A tyrosine on a strand, flanked by a proline and a second tyrosine, lies at the heart of this site on the major paralogous domain-containing protein of an unclassified Fibrobacter. Our 70-residue minibinder meets it with two helices and a long tail.

Target: MKNQIRLLWVTLALVAFAACSDDNSIGPHNYTVGSFTDERDGETYRTVEIGNQEWMTENLRYNAKGSVCFDYGNANCKIYGRLYRWSIAMDSSEMVPCGDGVTCDLADSLTQPHVQGVCPNGWRLPTYSDWLTLLKKDGLKAPDLDVKYYGFQRTDGSFNRFGLSACFTCSTESNADWAYHFSFSPDMYDSTGVPYYDVKTGACSIRCVRDI

Starting binder: MSKEKKKAKKRAKELKKEYKELIKSGEYIEEDFEEANKALHELKKYIEDNDIDIDEIDEEYGGLFAGLFK

Co-folded model of the target and the binder:
Amino acid sequence: MKNQIRLLWVTLALVAFAACSDDNSIGPHNYTVGSFTDERDGETYRTVEIGNQEWMTENLRYNAKGSVCFDYGNANCKIYGRLYRWSIAMDSSEMVPCGDGVTCDLADSLTQPHVQGVCPNGWRLPTYSDWLTLLKKDGLKAPDLDVKYYGFQRTDGSFNRFGLSACFTCSTESNADWAYHFSFSPDMYDSTGVPYYDVKTGACSIRCVRDI
Amino acid sequence: MSKEKKKAKKRAKELKKEYKELIKSGEYIEEDFEEANKALHELKKYIEDNDIDIDEIDEEYGGLFAGLFK
Repeated sequence: MKNQIRLLWVTLALVAFAACSDDNSIGPHNYTVGSFTDERDGETYRTVEIGNQEWMTENLRYNAKGSVCFDYGNANCKIYGRLYRWSIAMDSSEMVPCGDGVTCDLADSLTQPHVQGVCPNGWRLPTYSDWLTLLKKDGLKAPDLDVKYYGFQRTDGSFNRFGLSACFTCSTESNADWAYHFSFSPDMYDSTGVPYYDVKTGACSIRCVRDI
Repeated sequence: MSKEKKKAKKRAKELKKEYKELIKSGEYIEEDFEEANKALHELKKYIEDNDIDIDEIDEEYGGLFAGLFK
């Protein structure tokens, strides 16, 4: 009698344990969730910790001069974040030119230098290598950064791929005319992102990163 | 359809398959993406040089140029 009662208790405990383990999710959403407030404009961003980095999971909304809202609609910037040409993302100026037709005069280094650009103090733009590391090491998928497909701006000022693609600025330069960006296009790649290089005059979203 | 447009569509199909294979492999080798990106730009230049509508090519091959700003 007692042994059968003990076996029934063990069986019930195992079933209860299995049900609880579903709520403690395994897989890409094991990231520690955080929050950051940009002192420049009071905007708050959700974040995740991935390895030795913290990544924003919302598009930058900082109103840098020359950044744009999708379709030039002011309300869109609040929902979708802003779009930044590469020179604007890099915080290019007359003293430190870093734009179309100009090779950036960055710190002399064998590795890509970390560039704050338009990101908040203590944050930086992701490099091309940062994105590849997320893919290779952590198996990054679009939901891991809460990627939304808000499209981008073409060089001629037209907007494209709303609902279809997201592109993200990299601080990595290819040459005087071209820079890297990282794109998600579910119709082609499912939830996996892909690196590209193209003209500096397109405008992408920004996800800032910091080393921790 | 012109010979140039037909050649461009054939190349777009091959390159789309190449990108999908790079993603499916899970290796994410930087040199492979650089090579594919180079081929993508060469195809784009061929399309432009022959006055082919890139959006017509991209419409058929599902966002192959989605990572490009033109």

That tyrosine is the target's Y196, contacted by the binder's Y19, N37 and L40. Throughout, residues numbered above 70 belong to the target and the rest to the binder. All structures and binding outcomes here are computed, not measured. Each design is compared with the baseline, the best sequence so far, and its mutations are kept only if it ranks higher.

## Design 1: Position 20

What does K to W at position 20 do? This first-helix lysine only grazes M188.

Prediction: The design ranks far lower and has no reliable pose. Tryptophan may be too bulky here.

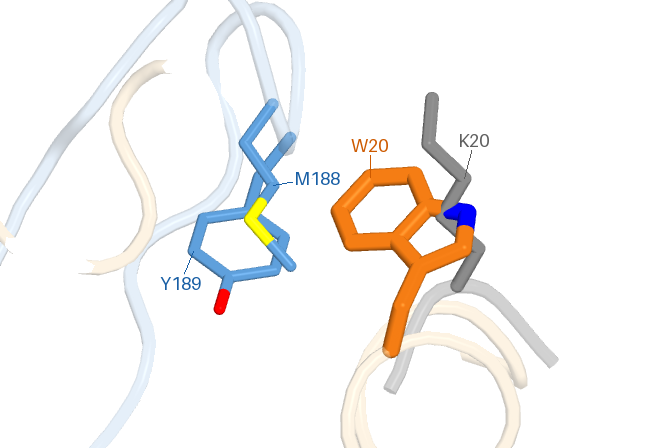
K to W at position 20, overlaid on the baseline pose near M188 and Y189, with the old side chain gray, the new orange and the target blue. Here and below, any dashes link polar atoms that lie close in one sampled model; the description keeps to bonds found in a majority of the models.

## Design 2: Position 30

How about reversing a charge, with E to K at position 30? The second-helix glutamate rests against Y128 and L132.

Prediction: The mutation is expected to hurt. Lysine keeps Y128 but loses L132, while Y19 and L40 leave Y196, suggesting a disturbance that spreads across the interface.

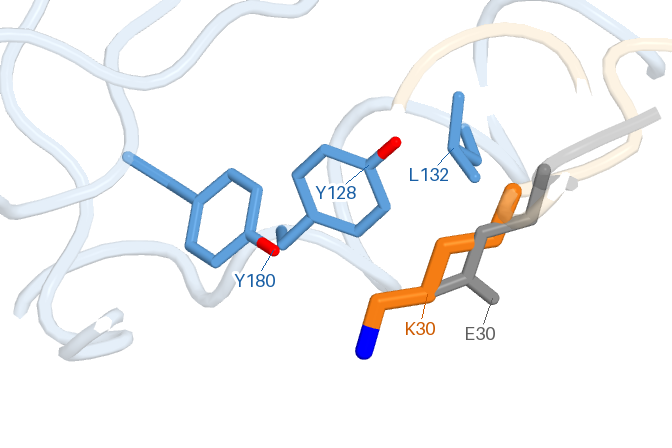
E to K at position 30, beside Y128, L132 and Y180.

## Design 3: Positions 44 and 68

What follows from K to R at position 44 and L to A at position 68? K44, in the second helix, has no lasting contact; the tail's L68 leans on D198.

Prediction: The pair is predicted to bind much worse. R44 forms a salt bridge with D198, but A68 hardly reaches that residue, and G67 loses its backbone hydrogen bond to H181. A looser tail may outweigh the new bridge.

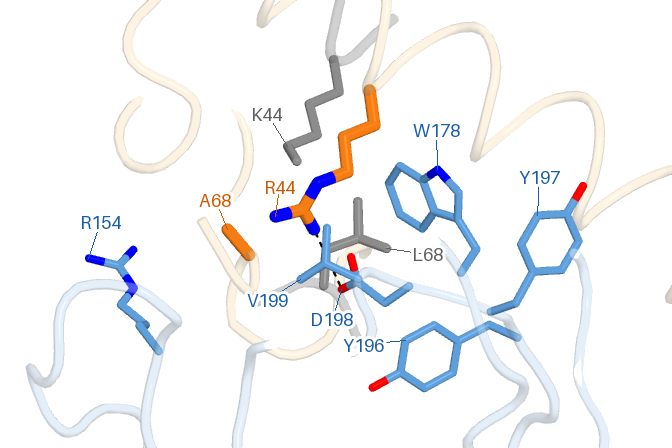
K to R at position 44 and L to A at position 68, around R154, Y196 and D198.

## Design 4: Positions 16 and 66

What about K to Y at position 16 with A to T at position 66? K16 meets M188 from the first helix, and A66 meets R161 from the tail.

Prediction: This design ranks far lower, with no dependable placement. Both side chains grow, so either could crowd the target.

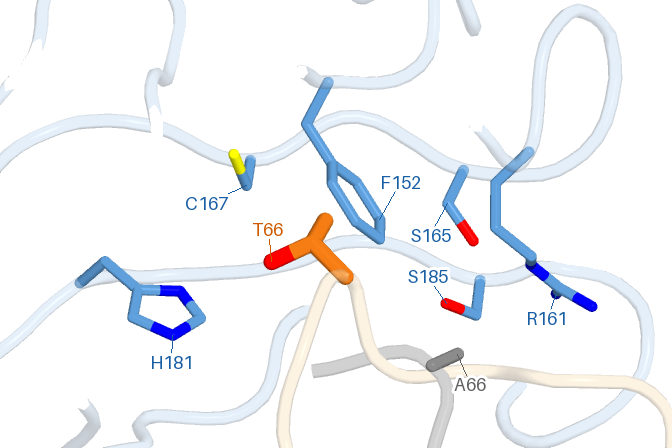
A to T at position 66, overlaid on the baseline pose near F152, R161 and H181.

## Design 5: Positions 33 and 67

How do F to K at position 33 and G to Q at position 67 fare? F33, in the second helix, covers V194 and P195; G67's backbone hydrogen-bonds to H181.

Prediction: They are expected to hurt badly, and the pose becomes uncertain. Lysine may suit the nonpolar patch poorly, or the tail may need glycine's flexibility.

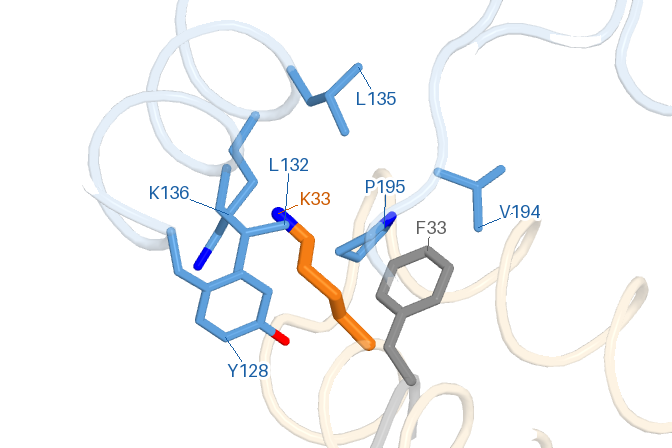
F to K at position 33, overlaid on the baseline pose near V194 and P195.

## Design 6: Positions 34 and 40

What if the second helix takes E to T at position 34 and L to M at position 40? E34 hydrogen-bonds to Y180, and L40 sits against Y196.

Prediction: Binding is predicted to be much worse, and no clear pose emerges. Losing the carboxylate could be responsible, as could methionine's different shape.

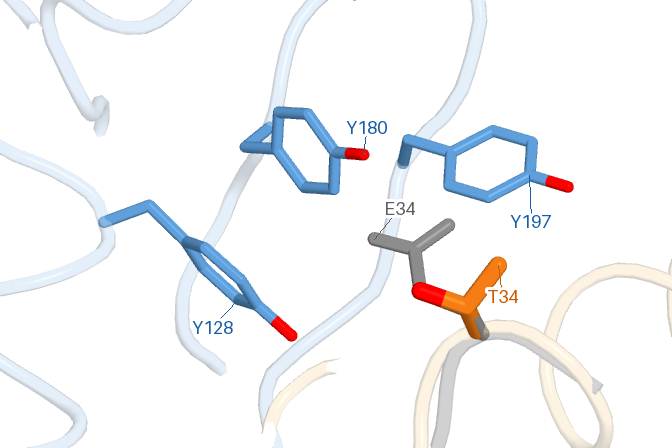
E to T at position 34, with Y128, Y180 and Y197.

## Design 7: Position 70

Does K to S at position 70 matter? The terminal lysine just brushes R154.

Prediction: The design ranks higher and becomes the baseline. S70's backbone hydrogen-bonds to R154, and G26 pairs backbones with K137, although D55 loses its salt bridge to R154. Removing a positive charge may ease the tail's approach to that arginine.

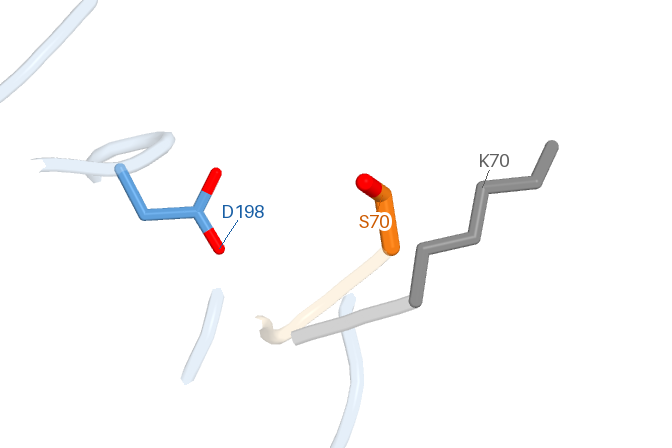
K to S at position 70, beside D198.

## Design 8: Positions 28 and 61

What happens with Y to F at positions 28 and 61? Y28, between the helices, nestles against L132, L135, K136 and P195, hydrogen-bonding to T192 and G193's backbone. The tail's Y61 skims M188.

Prediction: The pair is expected to hurt. The pose shifts, and F28 retains only L135 and K136, while F61 still skims M188. Y28's missing hydroxyl is the likelier cause, though it is not tested alone.

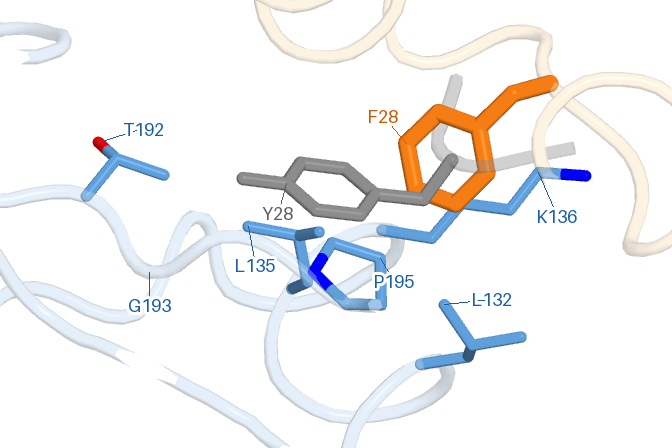
Y to F at position 28, among L135, K136, T192 and G193.

## Design 9: Positions 23 and 66

What comes of I to Y at position 23 and A to L at position 66? I23, in the first helix, touches Y189, T192 and V194; A66 touches R161.

Prediction: The design is predicted to bind far worse and cannot be placed reliably. Either larger side chain may overfill its space.

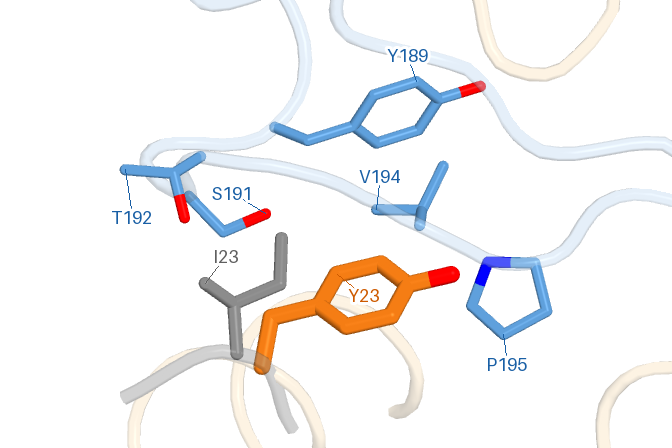
I to Y at position 23, near Y189, T192 and V194.

## Design 10: Positions 27 and 38

How about E to Q at position 27 with K to A at position 38? The loop's E27 grazes K136, and K38's backbone hydrogen-bonds to Y197.

Prediction: This combination ranks lower. Q27 reaches T192 and A38 keeps the backbone bond, but Y28 loses L132 and its bond to T192, and G26 releases K137. Glutamine may be rearranging the loop.

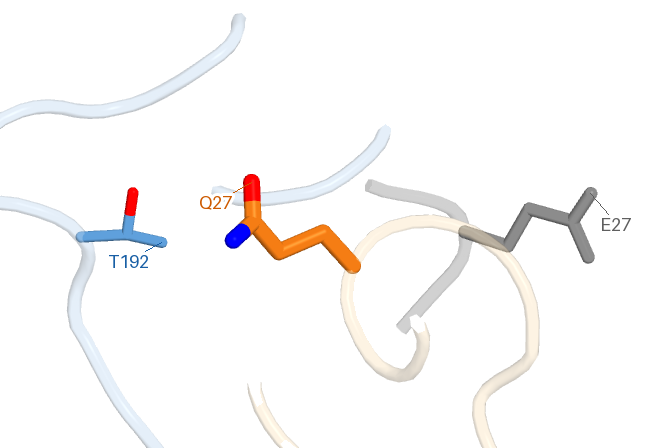
E to Q at position 27, beside T192.

## Design 11: Positions 32 and 69

What do D to K at position 32 and F to I at position 69 bring? D32, in the second helix, has no steady partner. F69 lies among F152, C167, H181, D198, V199, G202 and C204.

Prediction: Together they are expected to help, and both join the baseline. K32 stays free, and I69 keeps those neighbors except C167 and V199. G67 gains a backbone bond to S183, L68 reaches Y196, and S70's bond moves from R154 to D198. A smaller side chain may seat the tail better, though the charge change could contribute.

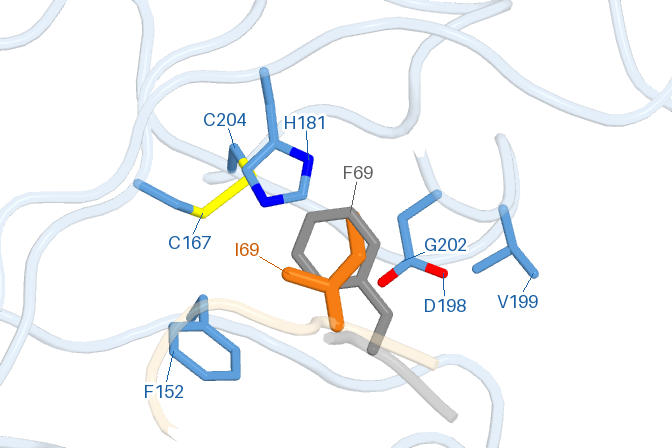
F to I at position 69, among F152, C167, H181 and C204.

## Design 12: Position 28

What does Y to K at position 28 do? The tyrosine still spans L132, L135, K136 and P195, bonding to T192 and G193.

Prediction: It ranks far lower. K28 finds no stable contact, and G26 loses K137. Lysine apparently replaces neither the ring's packing nor the hydroxyl's bonding.

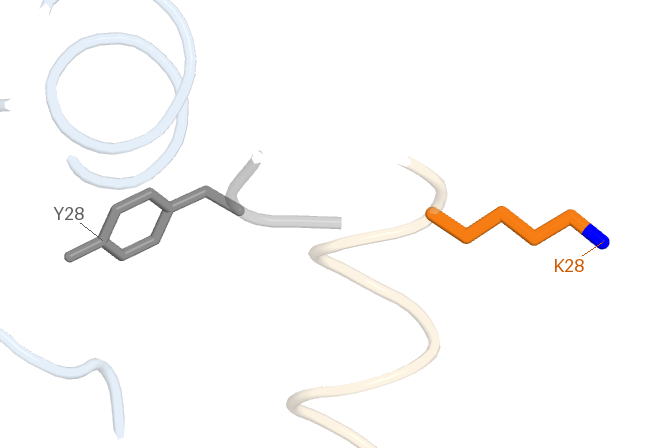
Y to K at position 28, with the old binder overlaid on the new pose and no target residue close enough to draw.

## Design 13: Positions 20 and 68

How do K to E at position 20 and L to V at position 68 fare? K20 now rests on Y189, and L68 on Y196 and D198.

Prediction: Much worse binding is expected, with no trustworthy pose. The reversed charge or valine's shorter reach could be the cause.

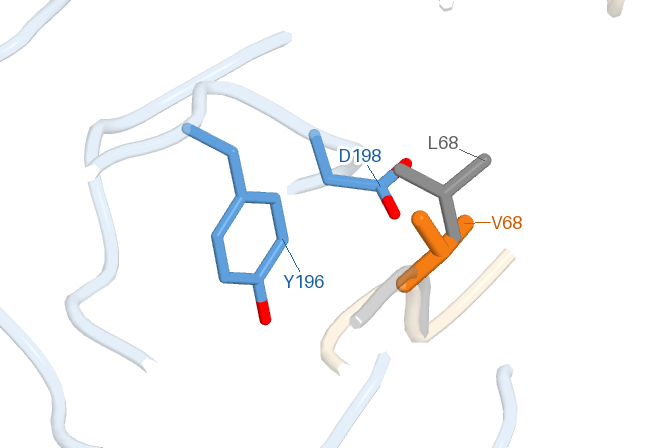
L to V at position 68, beside Y196 and D198.

## Design 14: Position 30 again

What about a ring, with E to Y at position 30? The glutamate currently touches Y128.

Prediction: The mutation is expected to hurt greatly. Y30 keeps Y128 and hydrogen-bonds to Y180, but E34 stops packing against Y180 and G26 loses K137. The ring may displace more useful interactions.

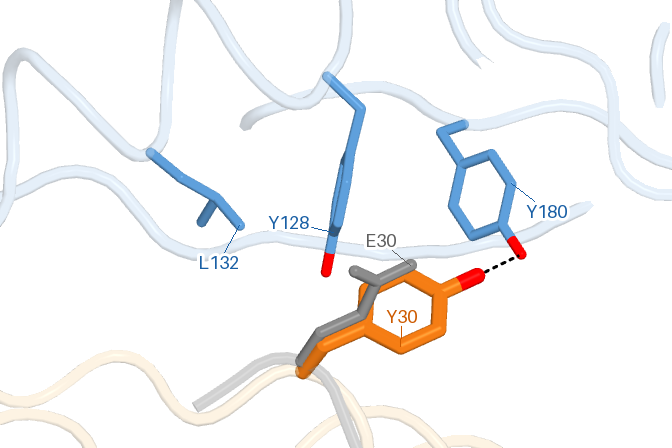
E to Y at position 30, with Y128, L132 and Y180.

## Design 15: Positions 34 and 37

What follows from E to D at position 34 and N to T at position 37? E34 hydrogen-bonds to Y180 and touches Y197. N37 lies against Y196 and Y197, bonding to the backbones of P195 and Y197.

Prediction: The design is predicted to bind better and becomes the baseline. D34 hydrogen-bonds to Y128 as well as Y180, while T37 keeps the packing without the backbone bonds. The shorter acid may fit between its tyrosines better, but neither mutation is isolated.

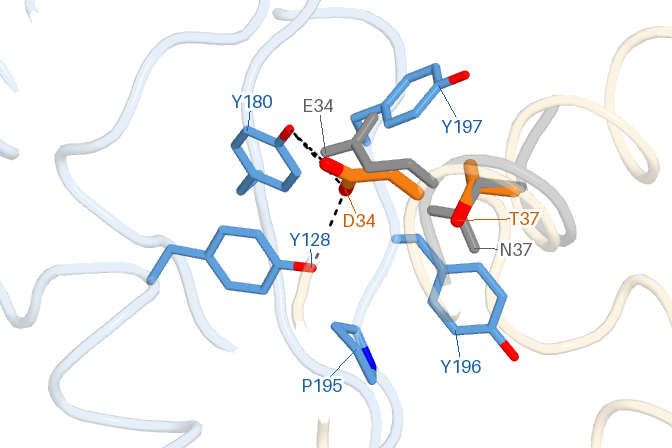
E to D at position 34 and N to T at position 37, near Y128, Y180, Y196 and Y197.

## Design 16: Positions 18 and 27

Do E to A at position 18 and E to N at position 27 matter? E18, in the first helix, has no regular contact, and E27 brushes K136.

Prediction: The pair ranks lower. A18 stays free and N27 still brushes K136, but G26 loses K137 and Y28 stops packing against G193. The mutated residues' own contacts do not explain the drop.

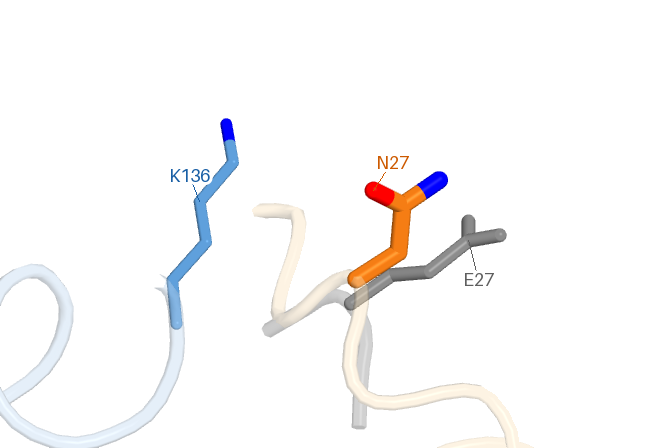
E to N at position 27, beside K136.

## What this target wants

Design 15 is the best overall and ranks far higher than the start, carrying K32, D34, T37, I69 and S70.

Final binder: MSKEKKKAKKRAKELKKEYKELIKSGEYIEEKFDEATKALHELKKYIEDNDIDIDEIDEEYGGLFAGLIS

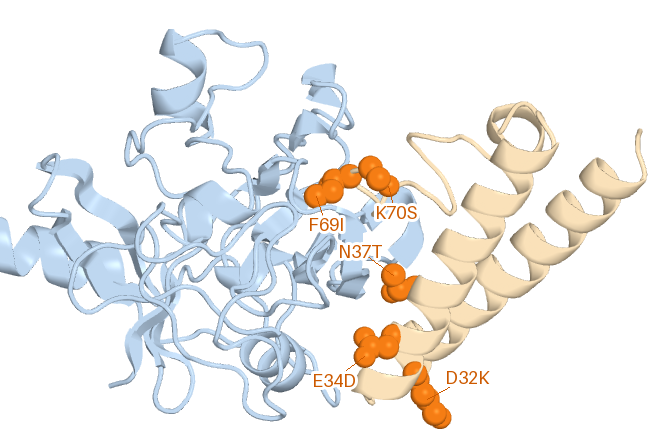
The final complex, with the target pale blue, the binder pale orange and side chains changed from the start as orange spheres.

The predictions favor covering the target's strand from V194 to D198 with the binder's Y19, I23, F33, T37, L40 and H41, largely through ring and nonpolar packing. Beside these, they favor a tyrosine at 28 that both packs and hydrogen-bonds, glutamate at 30, and a short acid at 34, tested together with T37. In the tail, the preferred pattern is small residues at 66 and 67, leucine at 68, isoleucine at 69 (tested with K32), and serine rather than lysine at 70.

The predictions argue against tryptophan at 20, lysine at 28, and lysine or tyrosine at 30. More tentatively, since these come from paired mutations, they discourage enlarging 66, shortening 68 or replacing E27. A new contact does not by itself improve predicted binding, so check what it displaces.